# Fitting a minibinder to a MarR family regulator

The site on this MarR family transcriptional regulator from Bacillota posed a problem of mixed chemistry. Its helices displayed aliphatic and aromatic side chains among lysines, arginines and carboxylates, so a binder had to cover nonpolar surface while accommodating charges of both signs.

Target sequence: MGTQDSLIEVIEKLSAMMGEFEDRALNSDELADLTVKQLHYLDVIKKYKKPTFTDLAEEMGVTKPTVTLAVNKLINQGYVKKVQSAEDRRVYHLLLTEMGERVVDVHDKAHRDFARQFMKCLNDEELNQLVTIFKKVVKCE

Starting binder, 87 residues: SLEGMRKFLRILVFIVQLTRGFIKEVKEEKKEEGSSERLDKREKNLRELLREAKERYRELRKKYLAAGGVLSPREILPGADSDEDEQ

This is the structural model for those sequences.
């Protein structure tokens, strides 16, 4: 078992811990009926600011029919709404509802809270070393 | 291998998401305590890492999809192509 394999295992465990922070935060606000995939759709919609179905399909790496099914479910659940484009009436833009915004805000706060706990364990030198190590990992083939 | 690429996509997603959290925390610290050379340098280093990790993610995602890979939720990075992180 090489050092690189041990690092990957540690990163995977930390990723799982971050997911636990996300799950606890969503359960606390009674938003636990959303899957991880649904949360990713909501995050993408917020970050791309009014994406079309085509934009979302490209970003998510899935077919347009797959996106359409997923988004329609989110609309029916009250997290997403679509608005017809003023420039092209065949095009719809996707926006978060107030409830969708709340889900994304809770999710973002959980990520920030996890990062805060992580940073409490590290001094400035250790954090700088971690960033340097991550830069090397990112460039690995 | 497809499995190797899938695992590395998950690692990149984690690095990006953690780095986003670090940047948000540094920005909150600046609001509370004011800017400083230490905090400015920290944010700069984190933003460099974020940019590099997102670039690497996009490169690997392209190769993974071209090789016939299918993205699960764990390999999807929200905002991978977005300018939102740059403010």
């Amino acid at each position: 078992m090489g050092t690189q394999d041990s690092l990957i295992e540690v990163i995977e465990k930390l990723s799982a811990m971050m997911g636990e922070f996300e799950d606890r935060a969503l359960n606390s606000d009674e938003l636990a009926d959303l899957t991880v995939k649904q949360l990713h759709y909501l995050d993408v919609i917020k970050k791309y600011k009014k994406p079309t179905f085509t934009d979302l399909a490209e970003e998510m790496g899935v077919t347009k029919p797959t996106v359409t099914l997923a988004v329609n479910k989110l609309i029916n659940q009250g997290y997403v709404k679509k608005v017809q484009s003023a420039e092209d009436r065949r095009v719809y833009h996707l926006l978060l509802t107030e409830m969708g915004e709340r889900v994304v805000d809770v999710h973002d706060k959980a990520h920030r809270d996890f990062a805060r706990q992580f940073m409490k364990c590290l001094n400035d030198e250790e954090l700088n070393q971690l960033v340097t190590i991550f830069k090397k990992v990112v460039k690995c083939e | 291998s497809l499995e190797g690429m899938r695992k590395f996509l998950r690692i990149l997603v984690f690095i990006v998401q953690l780095t986003r959290g670090f940047i948000k925390e540094v920005k909150e610290e600046k609001k509370e305590e004011g800017s400083s050379e230490r905090l400015d340098k920290r944010e700069k280093n984190l933003r460099e890492l974020l940019r590099e990790a997102k670039e690497r993610y996009r490169e690997l995602r392209k190769k993974y999809l071209a090789a016939g890979g299918v993205l699960s939720p764990r390999e999807i990075l929200p905002g991978a192509d977005s300018d939102e992180d740059e403010q």

All structures and outcomes described here were computed, and none was measured. The binder met the target with two helices and a trailing loop. Each design was built on the best one so far, the incumbent, and compared with it.

## G21I and P73R

Binder G21, in helix 1, grazed target H111, R112 and A115, while loop residue P73 lay against target V36 and K37 and hydrogen-bonded to H40 through its backbone. Following G21I and P73R, the complex showed impaired predicted binding. I21 reached target H111, but R73 only brushed V36, and the loop lost contacts with target E59 and M60. Proline's rigidity may have held the loop in place, although crowding by isoleucine could also have contributed.

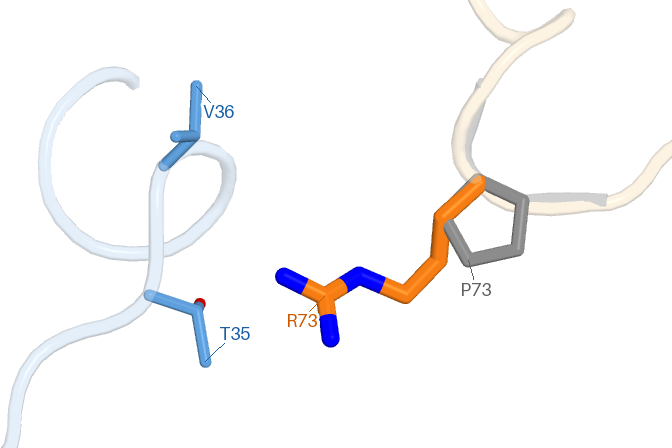
P73R near target T35 and V36, with the old binder laid onto the new pose, the old side chain gray, the new one orange and target residues blue. Throughout, dashed lines are the polar contacts of just the one model drawn; the text goes by what most predictions agree on, which may be fewer bonds.

## L46Y

Binder L46, in helix 2, made marginal contact with target V131. Scored against the target, L46Y gave essentially no change in predicted affinity. The ring covered target M119 and V131, but binder F22 and R42 left target L127, suggesting that one contact had been traded for another.

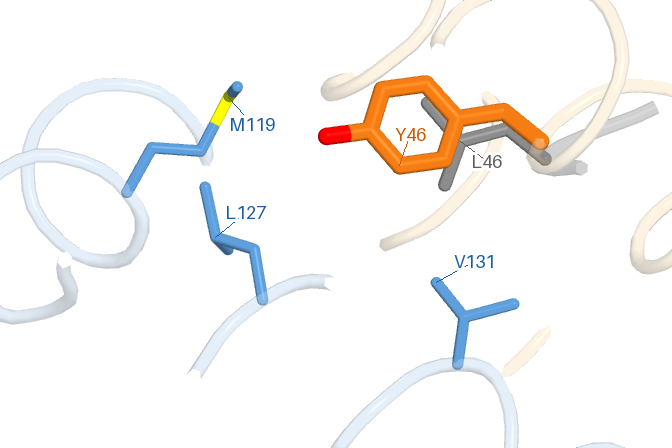
L46Y with target M119, L127 and V131.

## K24Q

Binder K24, in helix 1, formed a salt bridge with target D108 and leaned on R112. The K24Q variant showed about the same modelled binding. Glutamine kept the R112 contact without the ion pair, which was perhaps too exposed to be worth much.

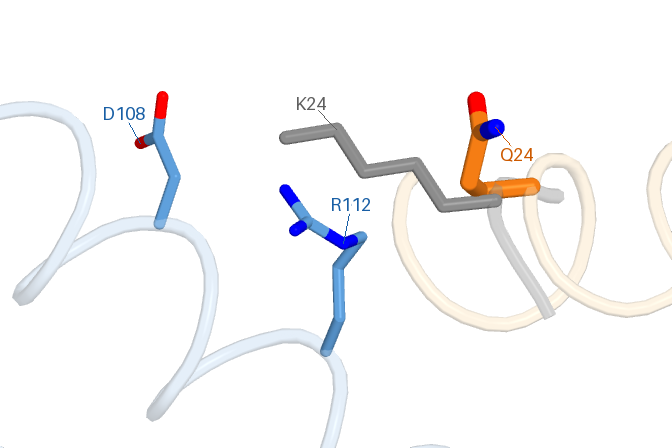
K24Q with target D108 and R112.

## F14N and R20Y

In helix 1, binder F14 nestled among target I11, L14, S15 and M18, and R20 lay against the like-charged target K47. Following F14N and R20Y, predicted binding weakened. N14 hydrogen-bonded to target S15 but abandoned its nonpolar neighbours, and Y20 found no steady partner. A small amide was probably a poor replacement for the ring, though the two substitutions were not separated.

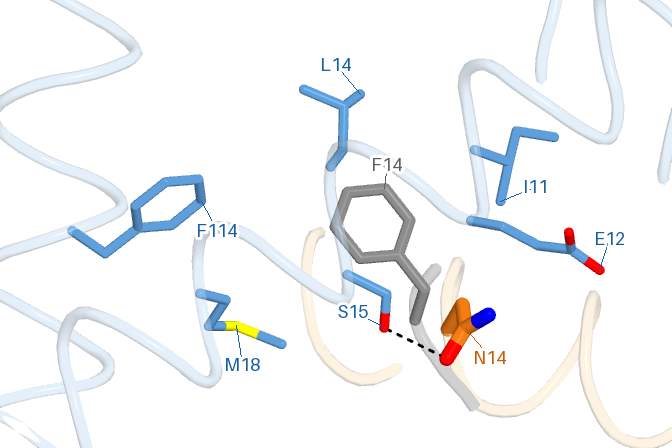
F14N with target I11, L14, S15 and M18.

## E52I and E84D

Binder E52, in helix 2, skimmed target K135, V138 and K139, while loop residue E84 touched target K47 and paired with K49. The E52I and E84D design registered no real change in computed affinity. I52 rested on target K139, and the shorter D84 preserved the K49 salt bridge.

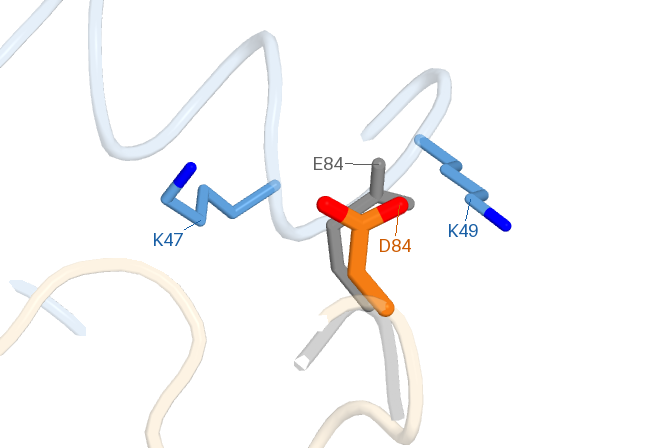
E84D with target K47 and K49.

## F22Y and E48R

Binder F22, in helix 1, sat among target A115, F118, M119, L127 and L130, and E48, in helix 2, paired with target K135. The F22Y and E48R variant showed greatly reduced predicted binding. Y22 retained only target M119 and L127, and R48 put a positive charge beside K135. Both a hydroxyl in a nonpolar pocket and an attraction turned to repulsion were plausible causes.

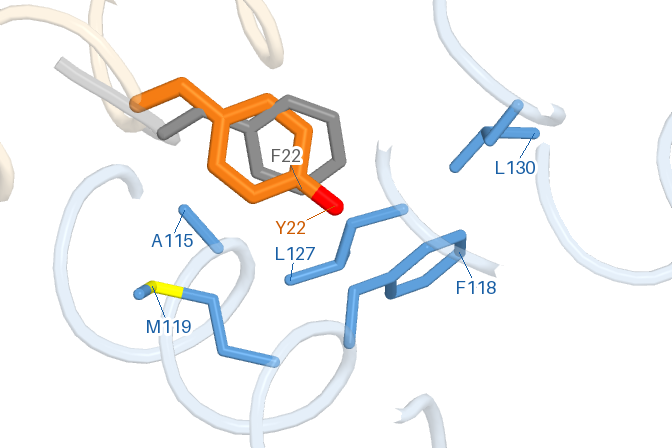
F22Y with target A115, F118, M119, L127 and L130.

## R42V

Binder R42, in helix 2, lay across target M119 and L127 and formed a salt bridge with D124. Following R42V, modelled binding was about the same. Valine scarcely reached target L127, so the arginine seemed dispensable, perhaps because binder R38 also paired with target D124.

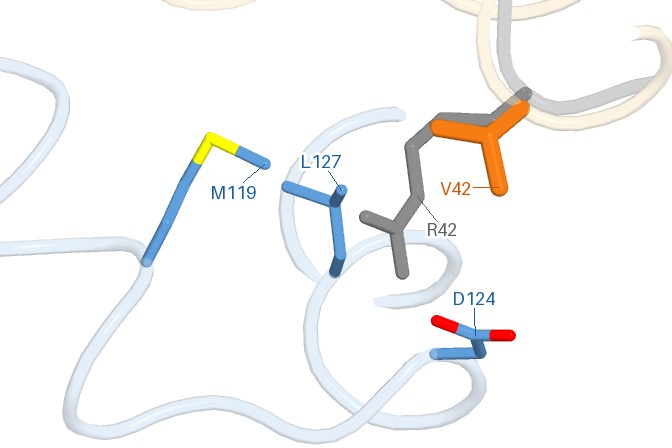
R42V with target M119, D124 and L127.

## N45Y and L49Y

In helix 2, binder N45 grazed target N128, V131 and K135, while L49 fitted against target V131, F134 and K135. Together, N45Y and L49Y brought a large loss in predicted affinity. The binder could not be placed reliably, so there were no new contacts to interpret. Two large rings a turn apart may have overfilled this face.

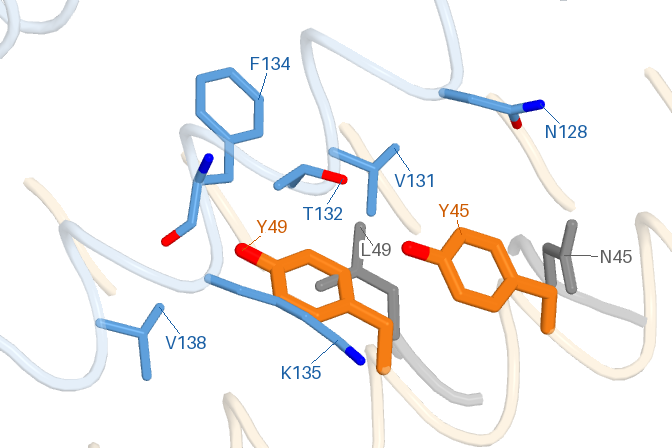
N45Y and L49Y with target N128, V131, F134 and K135.

## E28R and D81P

Binder E28, in helix 1, paired with target R112, and loop residue D81 sat near the like-charged target E59. The E28R and D81P variant showed essentially unchanged predicted binding. Proline removed one repulsion, but R28 lost the salt bridge and introduced another repulsion near target R116. The effects may have cancelled.

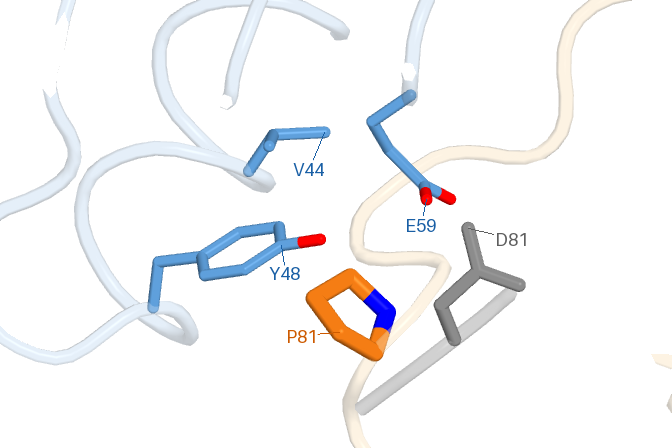
D81P with target V44, Y48 and E59.

## F14H and I76A

Binder F14 occupied the patch around target I11, L14, S15 and M18, and loop residue I76 touched target M60. Following F14H and I76A, computed binding was impaired. A76 still reached target M60, whereas H14 hydrogen-bonded to S15 and kept M18 but lost I11 and L14. As with asparagine, a polar bond apparently failed to replace hydrophobic contact, though neither substitution was tested alone.

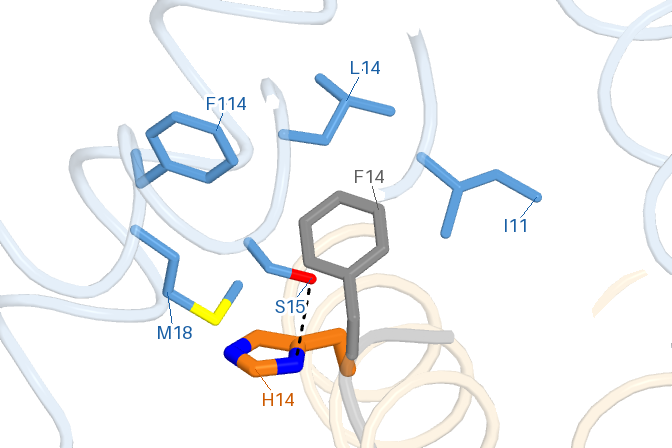
F14H with target I11, L14, S15 and M18.

## D81N

The carboxylate of binder D81 still faced that of target E59. Scored against the target, D81N gave a gain in predicted affinity and became the incumbent. N81 hydrogen-bonded to target E59, and binder R61 engaged the backbone of target E58 and E59. The likely benefit was that an acid had given way to a similarly sized hydrogen-bond donor, something proline could not supply.

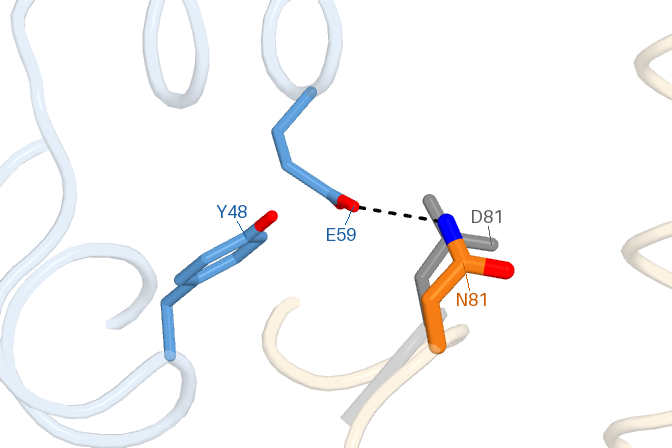
D81N with target Y48 and E59.

## L18M and P78N

Binder L18, in helix 1, contacted target M18, F114, A115, F118 and F134, and loop residue P78 rested on target D43 and V44. The L18M and P78N variant showed reduced modelled binding. The new methionine missed target M18 and F134, while N78 exchanged its nonpolar contacts for a hydrogen bond to target D43. Either flexible replacement could have loosened the fit.

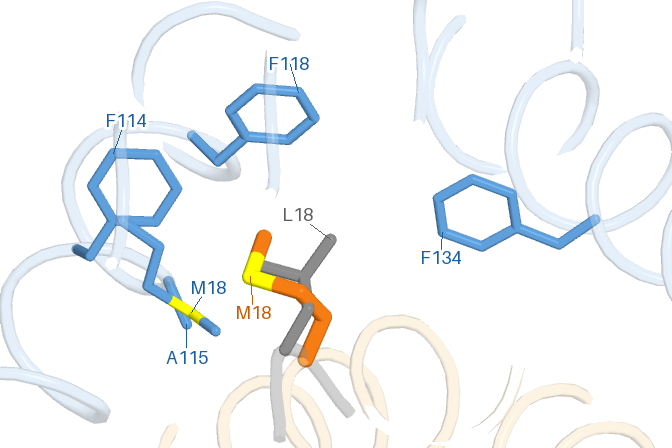
L18M with target M18, F114, A115, F118 and F134.

## R56V

Binder R56, in helix 2, lay on target V138 and hydrogen-bonded to the backbone of C140. Following R56V, predicted binding was impaired. Valine kept the V138 contact but could not donate the hydrogen bond. This lone substitution suggested that arginine's reach and polar tip mattered here.

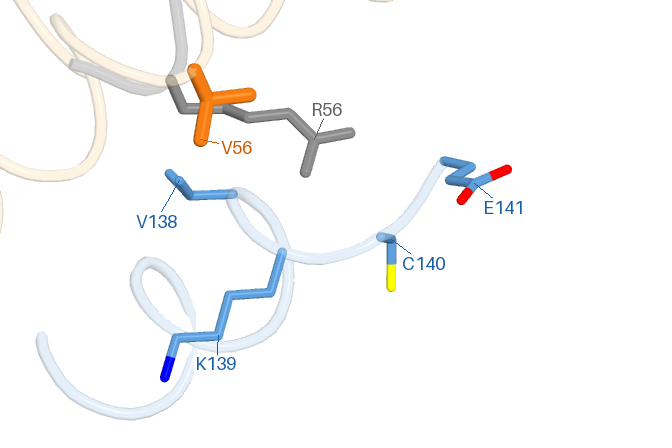
R56V with target V138, K139, C140 and E141.

## K7R and I76V

Binder K7, in helix 1, had no steady target partner, and I76 touched target M60. The K7R and I76V design yielded a gain in computed affinity and became the incumbent, retaining D81N. R7 also lacked a steady partner, V76 stayed on target M60, and binder N81 lost its hydrogen bond to target E59. The contacts did not explain the gain.

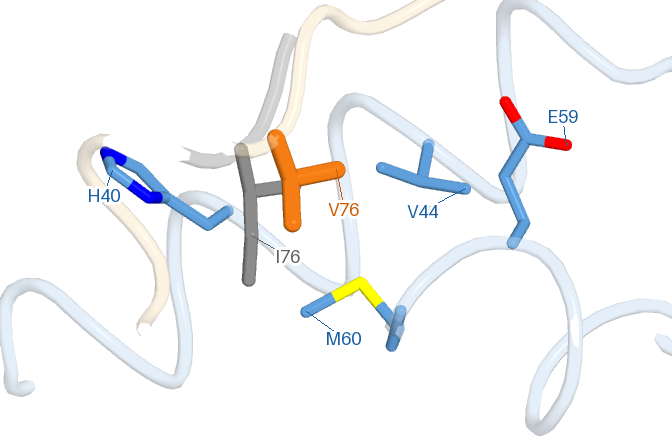
I76V with target H40, V44, E59 and M60.

## E84A

In this incumbent, binder E84 only brushed target K46, K47 and K49. The E84A variant showed about the same predicted binding. Alanine settled against target K47 while binder D83 paired with target K49, so the neighbouring acid may have compensated.

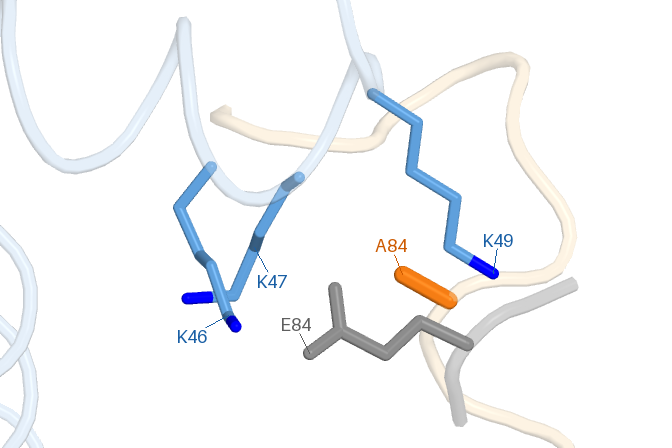
E84A with target K46, K47 and K49.

## R38K and L49K

In helix 2, binder R38 paired with target D124, and L49 sat against target V131, F134 and K135. Following R38K and L49K, predicted binding was severely impaired, and no trustworthy model of the complex emerged. R38K conserved charge, whereas L49K would have put a cation on nonpolar surface beside another lysine, making it the likelier cause.

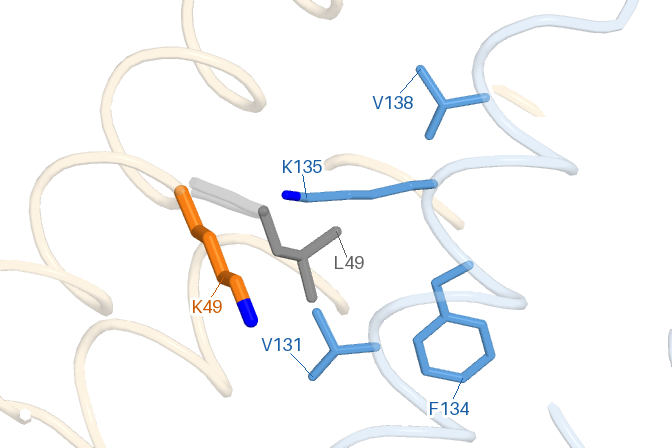
L49K with target V131, F134, K135 and V138.

## P78A and G79D

In the loop, binder P78 contacted target D43, V44 and K47, and G79 grazed K47. Together, P78A and G79D produced a loss in modelled affinity. A78 kept proline's partners, but D79 brought negative charge near target E59, and binder R20 and S82 lost hold of target K47. Repulsion or altered backbone preferences could have been responsible.

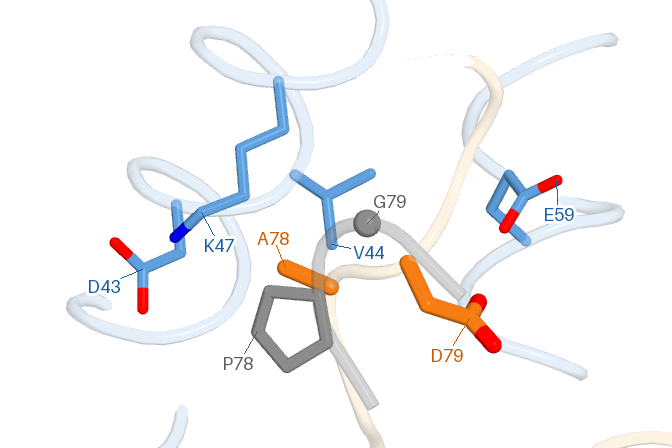
P78A and G79D with target D43, V44, K47 and E59.

## G21A and N45Y

Binder G21 lightly touched target H111, R112 and A115, as binder N45 did target N128, V131 and K135. The G21A and N45Y variant showed improved predicted binding and became the incumbent. A21 met target H111 and R112, while Y45 spread over N128, V131 and K135 and hydrogen-bonded to T132. Both plausibly filled spare room, and alanine also favors a helix. That Y45 was accommodated here pointed to L49Y, alone or combined with it, as the cause of the earlier loss.

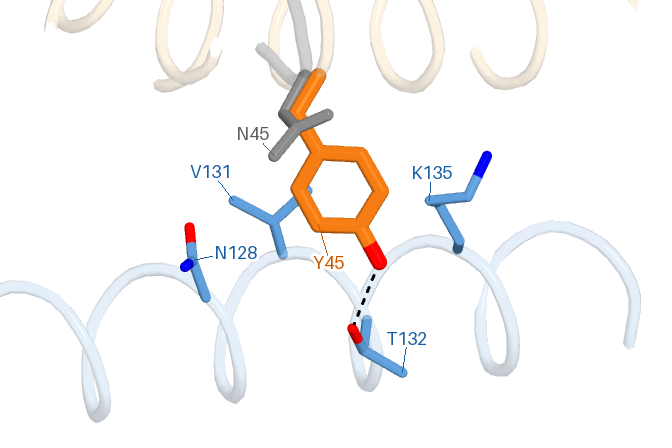
N45Y with target N128, V131, T132 and K135.

## E28Q and R42M

Binder E28 now only skimmed target R112, while R42 paired with target D124 and touched L127. Following E28Q and R42M, computed binding was essentially unchanged. Q28 remained marginal, and M42 kept target L127 without the salt bridge, again suggesting that this charge was optional.

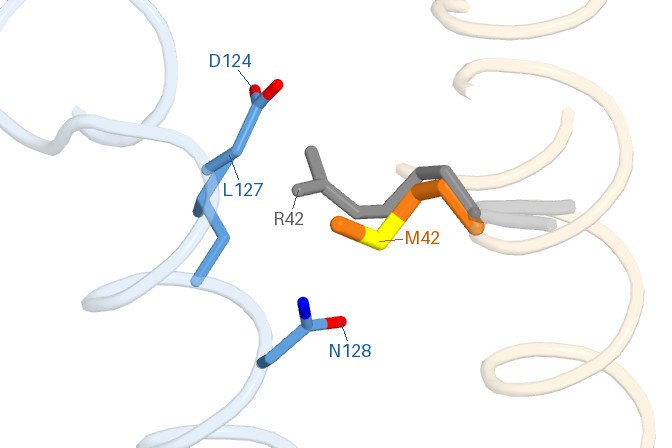
R42M with target D124, L127 and N128.

## What this target wants from a binder

The best design carried K7R, G21A, N45Y, I76V and D81N. It was predicted to bind far better than the starting design, with a confidently modelled interface in which binder R7 now paired with target E12.

Final binder: SLEGMRRFLRILVFIVQLTRAFIKEVKEEKKEEGSSERLDKREKYLRELLREAKERYRELRKKYLAAGGVLSPREVLPGANSDEDEQ

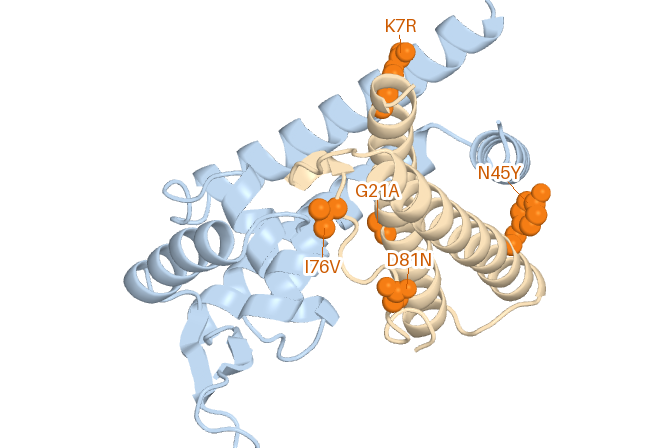
The final complex, with the target pale blue, the binder pale orange and side chains differing from the start shown as orange spheres.

The predictions favored a hydrophobic core of binder F14, L18, F22 and L49, facing the target surface around L14, F114, F118 and F134. Every design that altered one of these fared worse, although each also carried a second substitution. Beside this core, they favored a small alanine at binder position 21 together with a tyrosine at 45 that could both cover surface and hydrogen-bond.

Among the binder's polar positions, the predictions favored arginine at 56, reaching the target backbone, and asparagine over aspartate at 81, while the charges at 24, 42 and 84 appeared dispensable. In the loop, they favored retaining the prolines at 73 and 78 and accepted valine at 76. They argued against polar groups in the core, extra bulk or charge at binder position 49, a cation facing target K135 and acids near target E59.